# A nanobody against ribosomal protein uS5

An aspartate on a strand of small ribosomal subunit protein uS5 from Bacteroides thetaiotaomicron draws hydrogen bonds from a run of serines in the starting nanobody's CDR2. Nearby, a target helix offers a largely nonpolar surface. All structures and effects described here are computational predictions, untested by experiment.

Target: MAGVNNRVKVTNDIELKDRLVAINRVTKVTKGGRTFSFSAIVVVGNEEGIIGWGLGKAGEVTAAIAKGVESAKKNLVKVPVLKGTVPHEQSAKFGGAEVFIKPASHGTGVVAGGAMRAVLESVGITDVLAKSKGSSNPHNLVKATIEALSEMRDARMIAQNRGISVEKVFRG

Starting nanobody: EVQLVESGGGLVQAGGSLRLSCVASGITIGKSYMAWYRQPPGNERDWVATIFSSSTVSADSVKGRFTVSRDNAKNTLYLQMNSLEPEDTATYYCWDLKNEIWGQGTLVTVSS

The predicted pose of the binder on its target:
């Protein structure tokens, strides 16, 4: 489970940047009629392998985003990112979404849809091929992407298991 | 004490541009969650754009035309408004989430 084995707590030396993935206006039905609120899906990351996501709800957009950021900071995990890419191919599912992430060489860029791109860039990936199928729900896509990253093995572990250098892991 | 002071409003022709400023005192805006709102004549105050620590977001109605930014050295939040339309006529307010404080507003009138 990603949250148990690789969880990270916020410290003063972790510089986090936030990104809004989605903001939606939602209607709540109460005994007094209909009211509106906002739902914000946010990712935070240090661009050095730390990533978190959060959901915030409030009656105002800025407050919903702020709650999302605070929630994301409570869900930080560390994932393997080295030299701007991922160590190997990985897929994962959450809800109806399935994501596929593949290493890419320097200069490729982040080839991904919006929700996946937000996660990948926030974690510090600069070169990657990513795609999804099934659900396009941003909540499902974010969670599936973080799950895929969390299931990846460190390049040093891969090199050791195969008897090759870390550099060869990234080049193939 | 925390104060927000908006300026830069005025009369502008449709298709024109304006830049609004919101000078903050009593807070350091570099890490603040701040927003622009507008209140058209006879209507409720409506969200325009938010700046949070490293990102911005704008309402769909102004996306691509309005840009929020800040200058930490001047402790000032900006709203760059381009391609203005008569529907953009409103009093524009700067807002700070932490202190829940509004500025006094600056009037923007867009004539056809």
């Amino acid at each position: 489970m990603a949250g148990v084995n690789n969880r990270v707590k916020v410290t003063n030396d972790i510089e986090l940047k936030d990104r809004l993935v989605a903001i939606n206006r939602v209607t709540k039905v109460t005994k007094g009629g209909r009211t509106f609120s906002f739902s914000a899906i946010v990712v935070v990351g240090n661009e050095e392998g730390i990533i978190g996501w959060g959901l915030g709800k409030a009656g105002e957009v800025t407050a919903a985003i702020a709650k999302g950021v605070e929630s994301a900071k409570k869900n930080l995990v560390k994932v393997p990112v080295l030299k701007g890419t991922v160590p190997h191919e990985q897929s994962a599912k959450f809800g109806g979404a399935e994501v596929f992430i593949k290493p890419a060489s320097h200069g490729t860029g982040v080839v991904a849809g919006g929700a996946m791109r937000a996660v990948l860039e926030s974690v510090g990936i600069t070169d990657v091929l990513a795609k999804s199928k099934g659900s396009s729900n941003p909540h499902n896509l974010v969670k599936a992407t973080i799950e895929a990253l969390s299931e990846m093995r460190d390049a040093r572990m891969i090199a050791q298991n195969r008897g090759i250098s870390v550099e060869k892991v990234f080049r193939g | 004490e925390v104060q927000l002071v908006e300026s830069g409003g005025g009369l502008v022709q449709a298709g024109g541009s304006l830049r609004l400023s919101c000078v903050a005192s009593g807070i350091t805006i570099g890490k603040s969650y701040m927003a622009w709102y507008r209140q058209p004549p006879g209507n409720e105050r409506d969200w325009v754009a938010t700046i949070f620590s490293s990102s911005t977001v704008s309402a769909d109605s102004v996306k691509g035309r309005f840009t929020v930014s800040r200058d930490n050295a001047k402790n000032t939040l900006y709203l760059q408004m381009n391609s203005l339309e008569p529907e953009d006529t409103a009093t524009y307010y700067c807002w700070d989430l932490k202190n829940e404080i509004w500025g006094q507003g600056t009037l923007v009138t867009v004539s056809s």

Numbering is sequential along each chain. Each mutant is compared with the reference, the best design so far.

## S53I

Binder Ser53, in CDR2, hydrogen-bonds to that aspartate, target Asp18. Against the reference, S53I lowers predicted affinity. Isoleucine makes only a backbone hydrogen bond to Asp18, so the missing hydroxyl may be the cost.

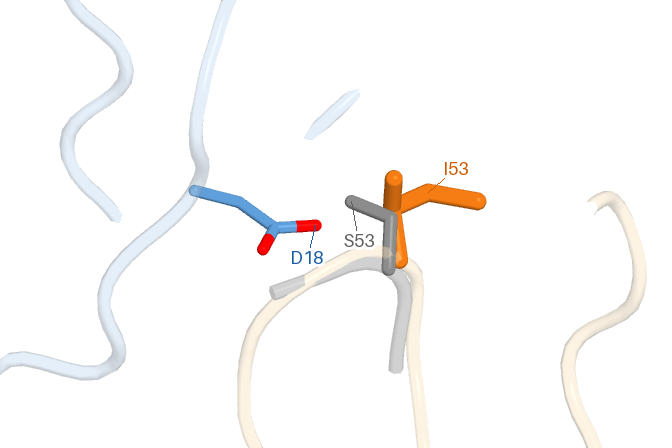
S53I beside target Asp18, with the old side chain gray, the new one orange and target residues blue. Only one of the repeated predictions is pictured each time, with dashes for its possible hydrogen bonds; some don't hold up in repeat predictions, and the text doesn't count them.

## Y33S and F52K

Binder Tyr33, in CDR1, lies on target helix residues Thr62, Ile65, Ala66 and Val69, while Phe52, in CDR2, covers Asp18, Arg19, Leu20 and Ile65. Predicted binding deteriorates sharply after both mutations. No reliable pose emerges, perhaps because two rings covering nonpolar surface give way to polar groups.

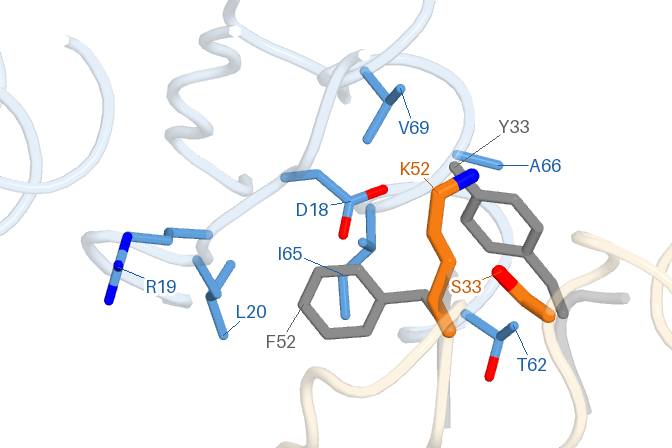
Y33S and F52K overlaid on the reference pose, near target Asp18, Leu20, Ile65 and Val69.

## F52M and V57Y

Binder Phe52 spans the target's strand and helix, and Val57, also in CDR2, touches Leu20. There is reason to expect that this pair makes binding stronger, and the mutant becomes the reference. Met52 touches only Ile65, while Tyr57 reaches Arg19, Leu20 and Ile65 and hydrogen-bonds to Asp18 and Leu20. Neither mutation can be credited alone.

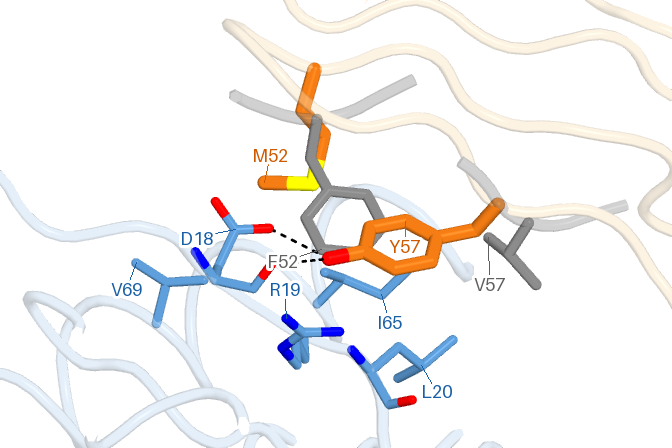
F52M and V57Y with target Asp18, Arg19, Leu20 and Ile65.

## T50S and L97F

Binder Thr50, in CDR2, packs against and hydrogen-bonds to target Thr62; Leu97, in CDR3, rests on Thr62 and Ala63. Together the mutations greatly lower predicted affinity, leaving no dependable pose. Serine may sacrifice packing, or phenylalanine may crowd the helix.

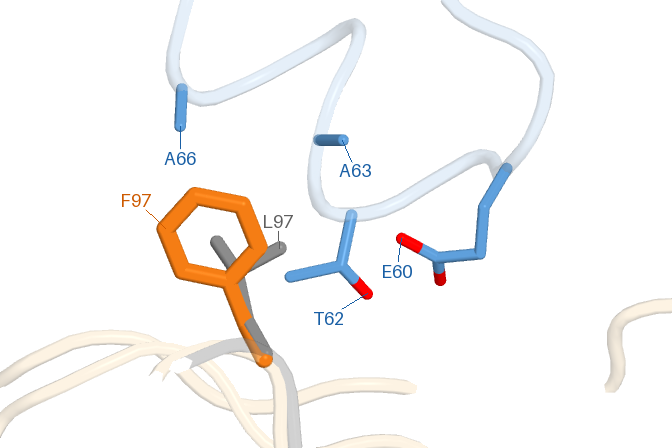
L97F overlaid on the reference pose, near target Thr62 and Ala63.

## T50I and L97E

Binder Thr50 and Leu97 both meet the helix at target Thr62. Modelled binding improves with these substitutions, and both enter the reference. Ile50 trades a hydrogen bond for packing on Val61 and Ile65, which plausibly suits their hydrocarbon side chains. Glu97 retains leucine's contacts, and binder Tyr33 gains a hydrogen bond to Asp18 as Tyr57 loses its bonds there. Each mutation's share is unresolved.

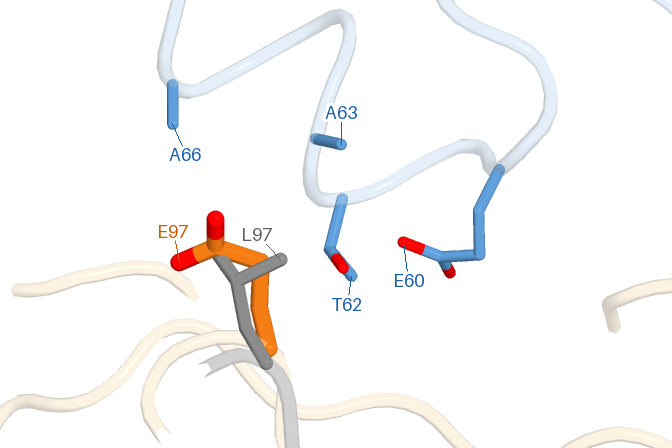
L97E beside target Glu60, Thr62 and Ala63.

## M52D

Binder Met52 now covers target Asp18, Arg19, Leu20 and Ile65. M52D is expected to make binding much weaker. No credible pose is found, probably because a short carboxylate covers nonpolar residues poorly and repels Asp18.

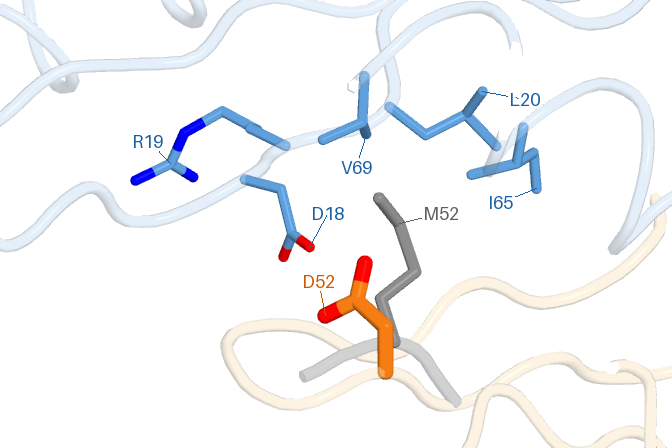
M52D overlaid on the reference pose, near target Asp18, Leu20 and Ile65.

## S54R and Y57W

Binder Ser54, in CDR2, touches target Lys17 and hydrogen-bonds to Asp18; Tyr57 contacts Arg19 and Leu20, bonding to the latter's backbone. Relative to the reference, computed affinity falls steeply. Arg54 loses the Asp18 bonds and brings positive charge close to Lys17, while Trp57 shifts to the stretch from Leu20 to Ile23. Either change could unsettle CDR2.

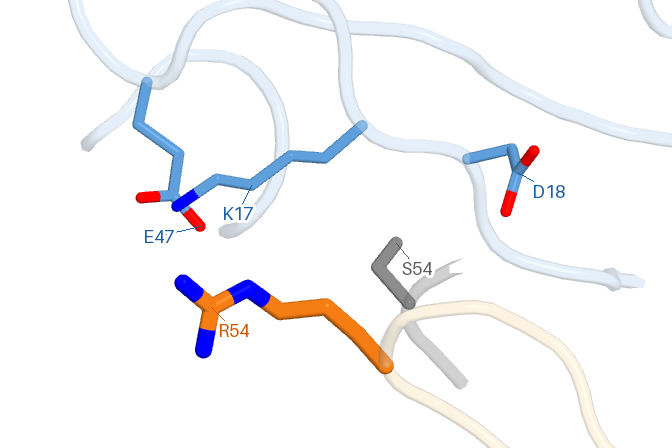
S54R near target Lys17 and Asp18.

## A35V and S54K

Binder Ala35, in CDR1, only grazes target Thr62, whereas Ser54 is closely engaged with Asp18. Predicted binding deteriorates greatly in this mutant, which has no settled pose. Lysine may repel target Lys17, though valine's added bulk could also matter.

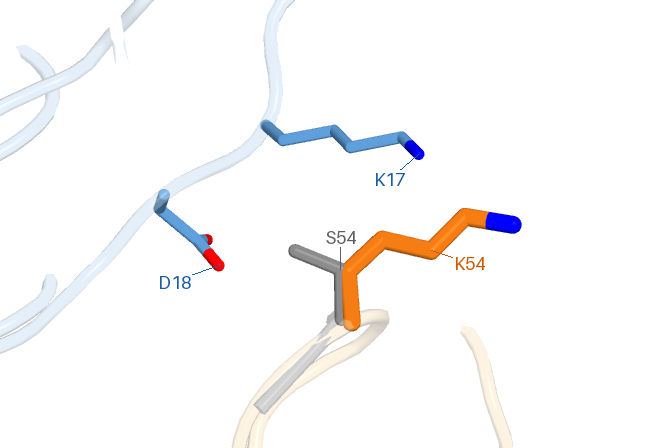
S54K overlaid on the reference pose, near target Lys17 and Asp18.

## M52K and S54Q

Binder Met52 bridges target Leu20 and Ile65, and Ser54 bonds to Asp18. There is reason to expect far weaker binding from this pair. The placement is uncertain: lysine may put charge on nonpolar surface, and glutamine may be too long to reproduce serine's bonds.

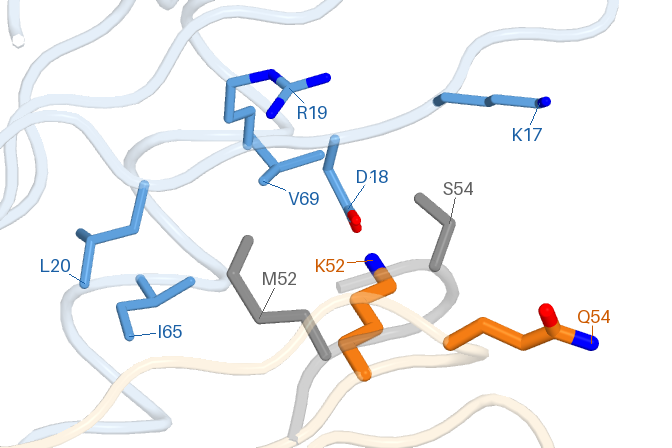
M52K and S54Q overlaid on the reference pose, near target Lys17, Asp18, Leu20 and Ile65.

## Y57V and W95P

Binder Tyr57 lies on target Arg19 and Leu20, while Trp95, in CDR3, packs against and hydrogen-bonds to Glu60 and Thr62. The mutations keep predicted affinity near baseline, and the reference stands. Val57 touches Leu20, Pro95 makes no stable contact, and binder Tyr37 loses Glu60. New interactions, including a salt bridge from binder Glu44 to target Arg25, may compensate.

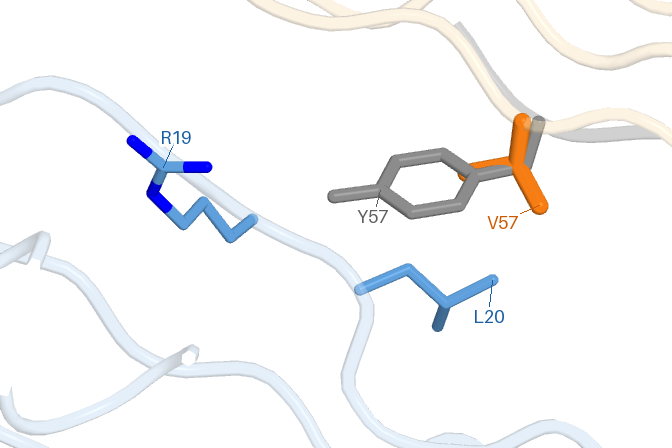
Y57V beside target Arg19 and Leu20.

## S55K

Binder Ser55, in CDR2, hydrogen-bonds to the backbone of target Asp18. Modelled binding deteriorates markedly after S55K. Lysine loses this bond and lies against target Arg19, suggesting charge repulsion; neighbouring Ser54 also loses contacts.

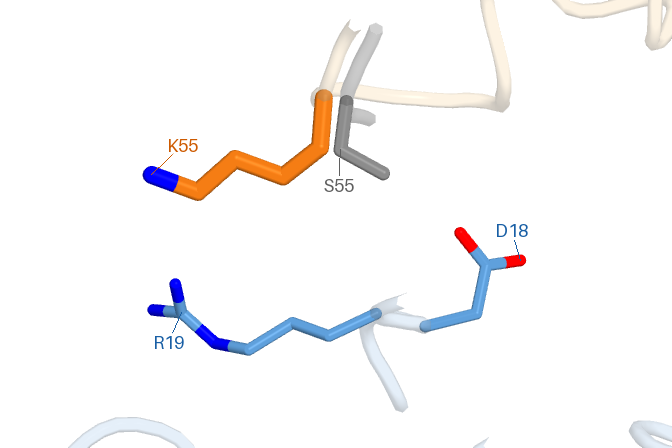
S55K near target Asp18 and Arg19.

## I50L

Binder Ile50 packs against target Val61 and Ile65. I50L is expected to make binding neither stronger nor weaker, so isoleucine stays. Leucine touches the same residues, suggesting that either aliphatic shape fits, although binder Ser54 loses some contacts with the strand.

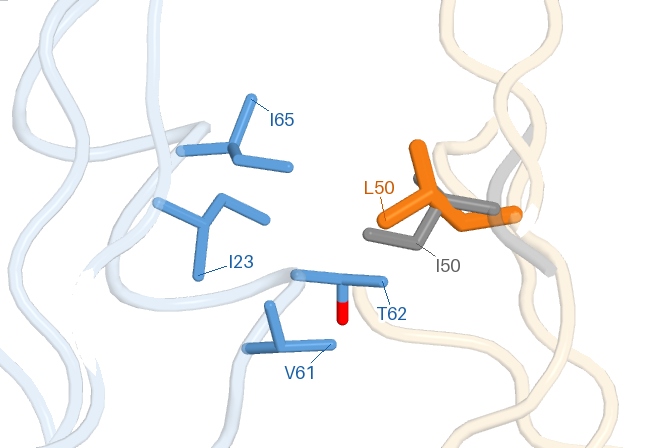
I50L among target Val61, Thr62 and Ile65.

## A35N and W95T

Binder Ala35 sits at the edge of target Thr62, and Trp95 engages Glu60 and Thr62. With the reference as baseline, the pair lowers predicted affinity drastically and yields no trustworthy pose. Since proline at 95 was tolerated alongside Y57V, crowding by asparagine is a possible cause, but it is not isolated.

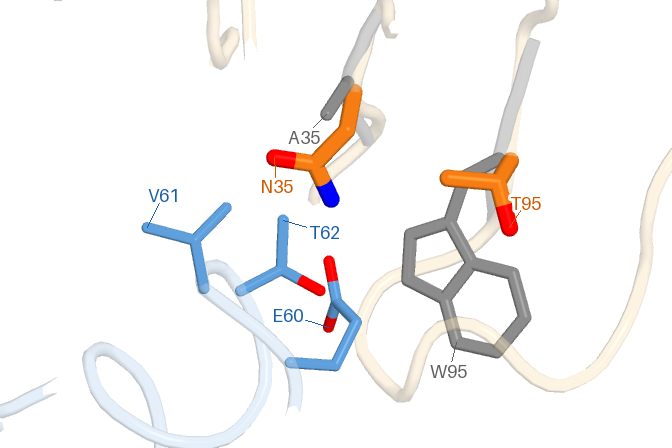
A35N and W95T overlaid on the reference pose, near target Glu60, Val61 and Thr62.

## Y57V

Binder Tyr57 contacts target Arg19 and Leu20 and bonds to the Leu20 backbone. Predicted binding improves with Y57V alone, making this mutant the reference. Valine touches only Leu20, but binder Ile50 gains Thr62 and Ser53 gains a backbone bond to Asp18, so the smaller residue may let CDR2 seat better. By comparison, W95P appears to have cancelled this gain earlier.

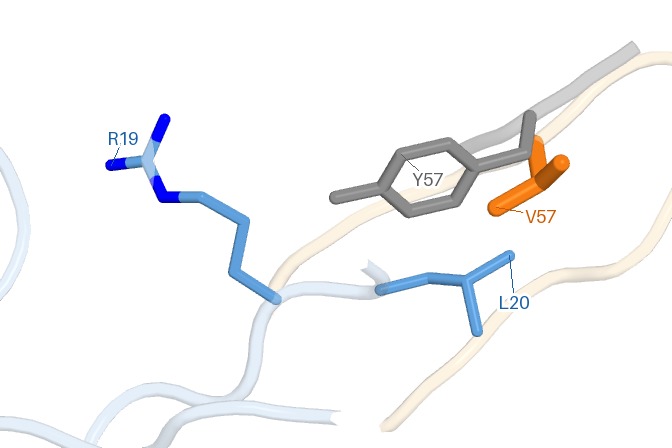
Y57V on its own, beside target Arg19 and Leu20.

## S53D

Binder Ser53 now bonds to target Asp18 through both backbone and side chain. There is reason to expect that S53D makes binding much weaker. No convincing pose remains, consistent with replacing a hydrogen-bond donor by a carboxylate that repels Asp18.

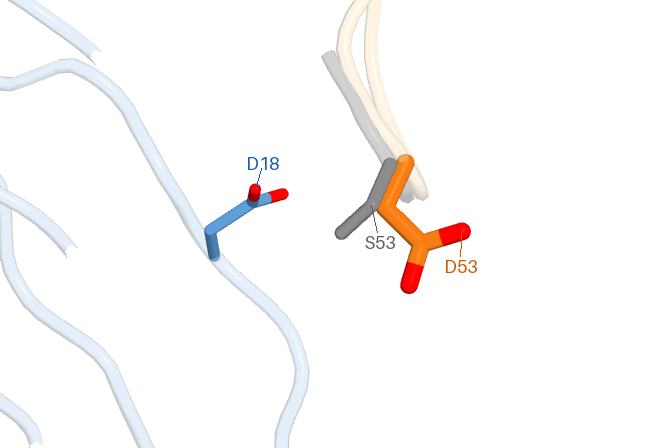
S53D overlaid on the reference pose, near target Asp18.

## What the target favors

The best design carries T50I, F52M and L97E, with position 57 back at valine. It has a confidently modelled interface and is predicted to bind far better than the starting nanobody.

Final nanobody: EVQLVESGGGLVQAGGSLRLSCVASGITIGKSYMAWYRQPPGNERDWVAIIMSSSTVSADSVKGRFTVSRDNAKNTLYLQMNSLEPEDTATYYCWDEKNEIWGQGTLVTVSS

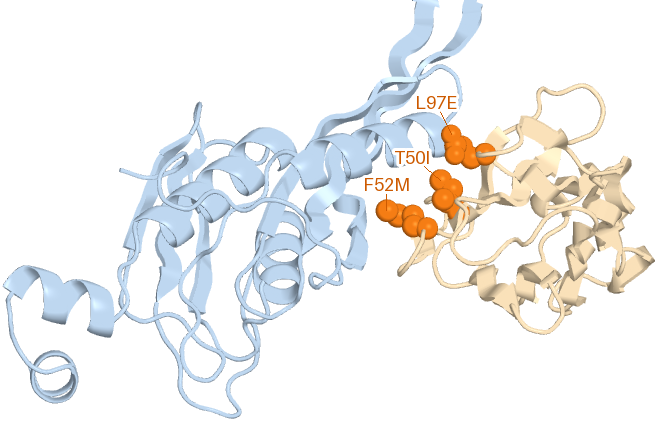
The final complex, with the target pale blue, the binder pale orange and side chains differing from the start as orange spheres.

The predictions favor small hydrogen-bonding side chains at binder positions 53 to 55, where serines surround target Asp18. Against target Leu20, Val61 and Ile65 they favor nonpolar residues: isoleucine or leucine at 50, methionine at 52 and valine at 57. Binder Tyr33 links Asp18 to the helix, Trp95 holds Glu60 and Thr62, and Glu97 rests on Thr62 and Ala63. The framework contributes Tyr37 against target Glu60, Asp46 paired with Arg25, and Trp47 on Ile23, Phe38 and Val61.

They disfavor acidic residues at binder positions 52 and 53, near target Asp18, and basic ones at 55, near Arg19. Lysine at 52, long or basic side chains at 54 and added bulk at 35 also seem best avoided, although these appear only in paired mutations.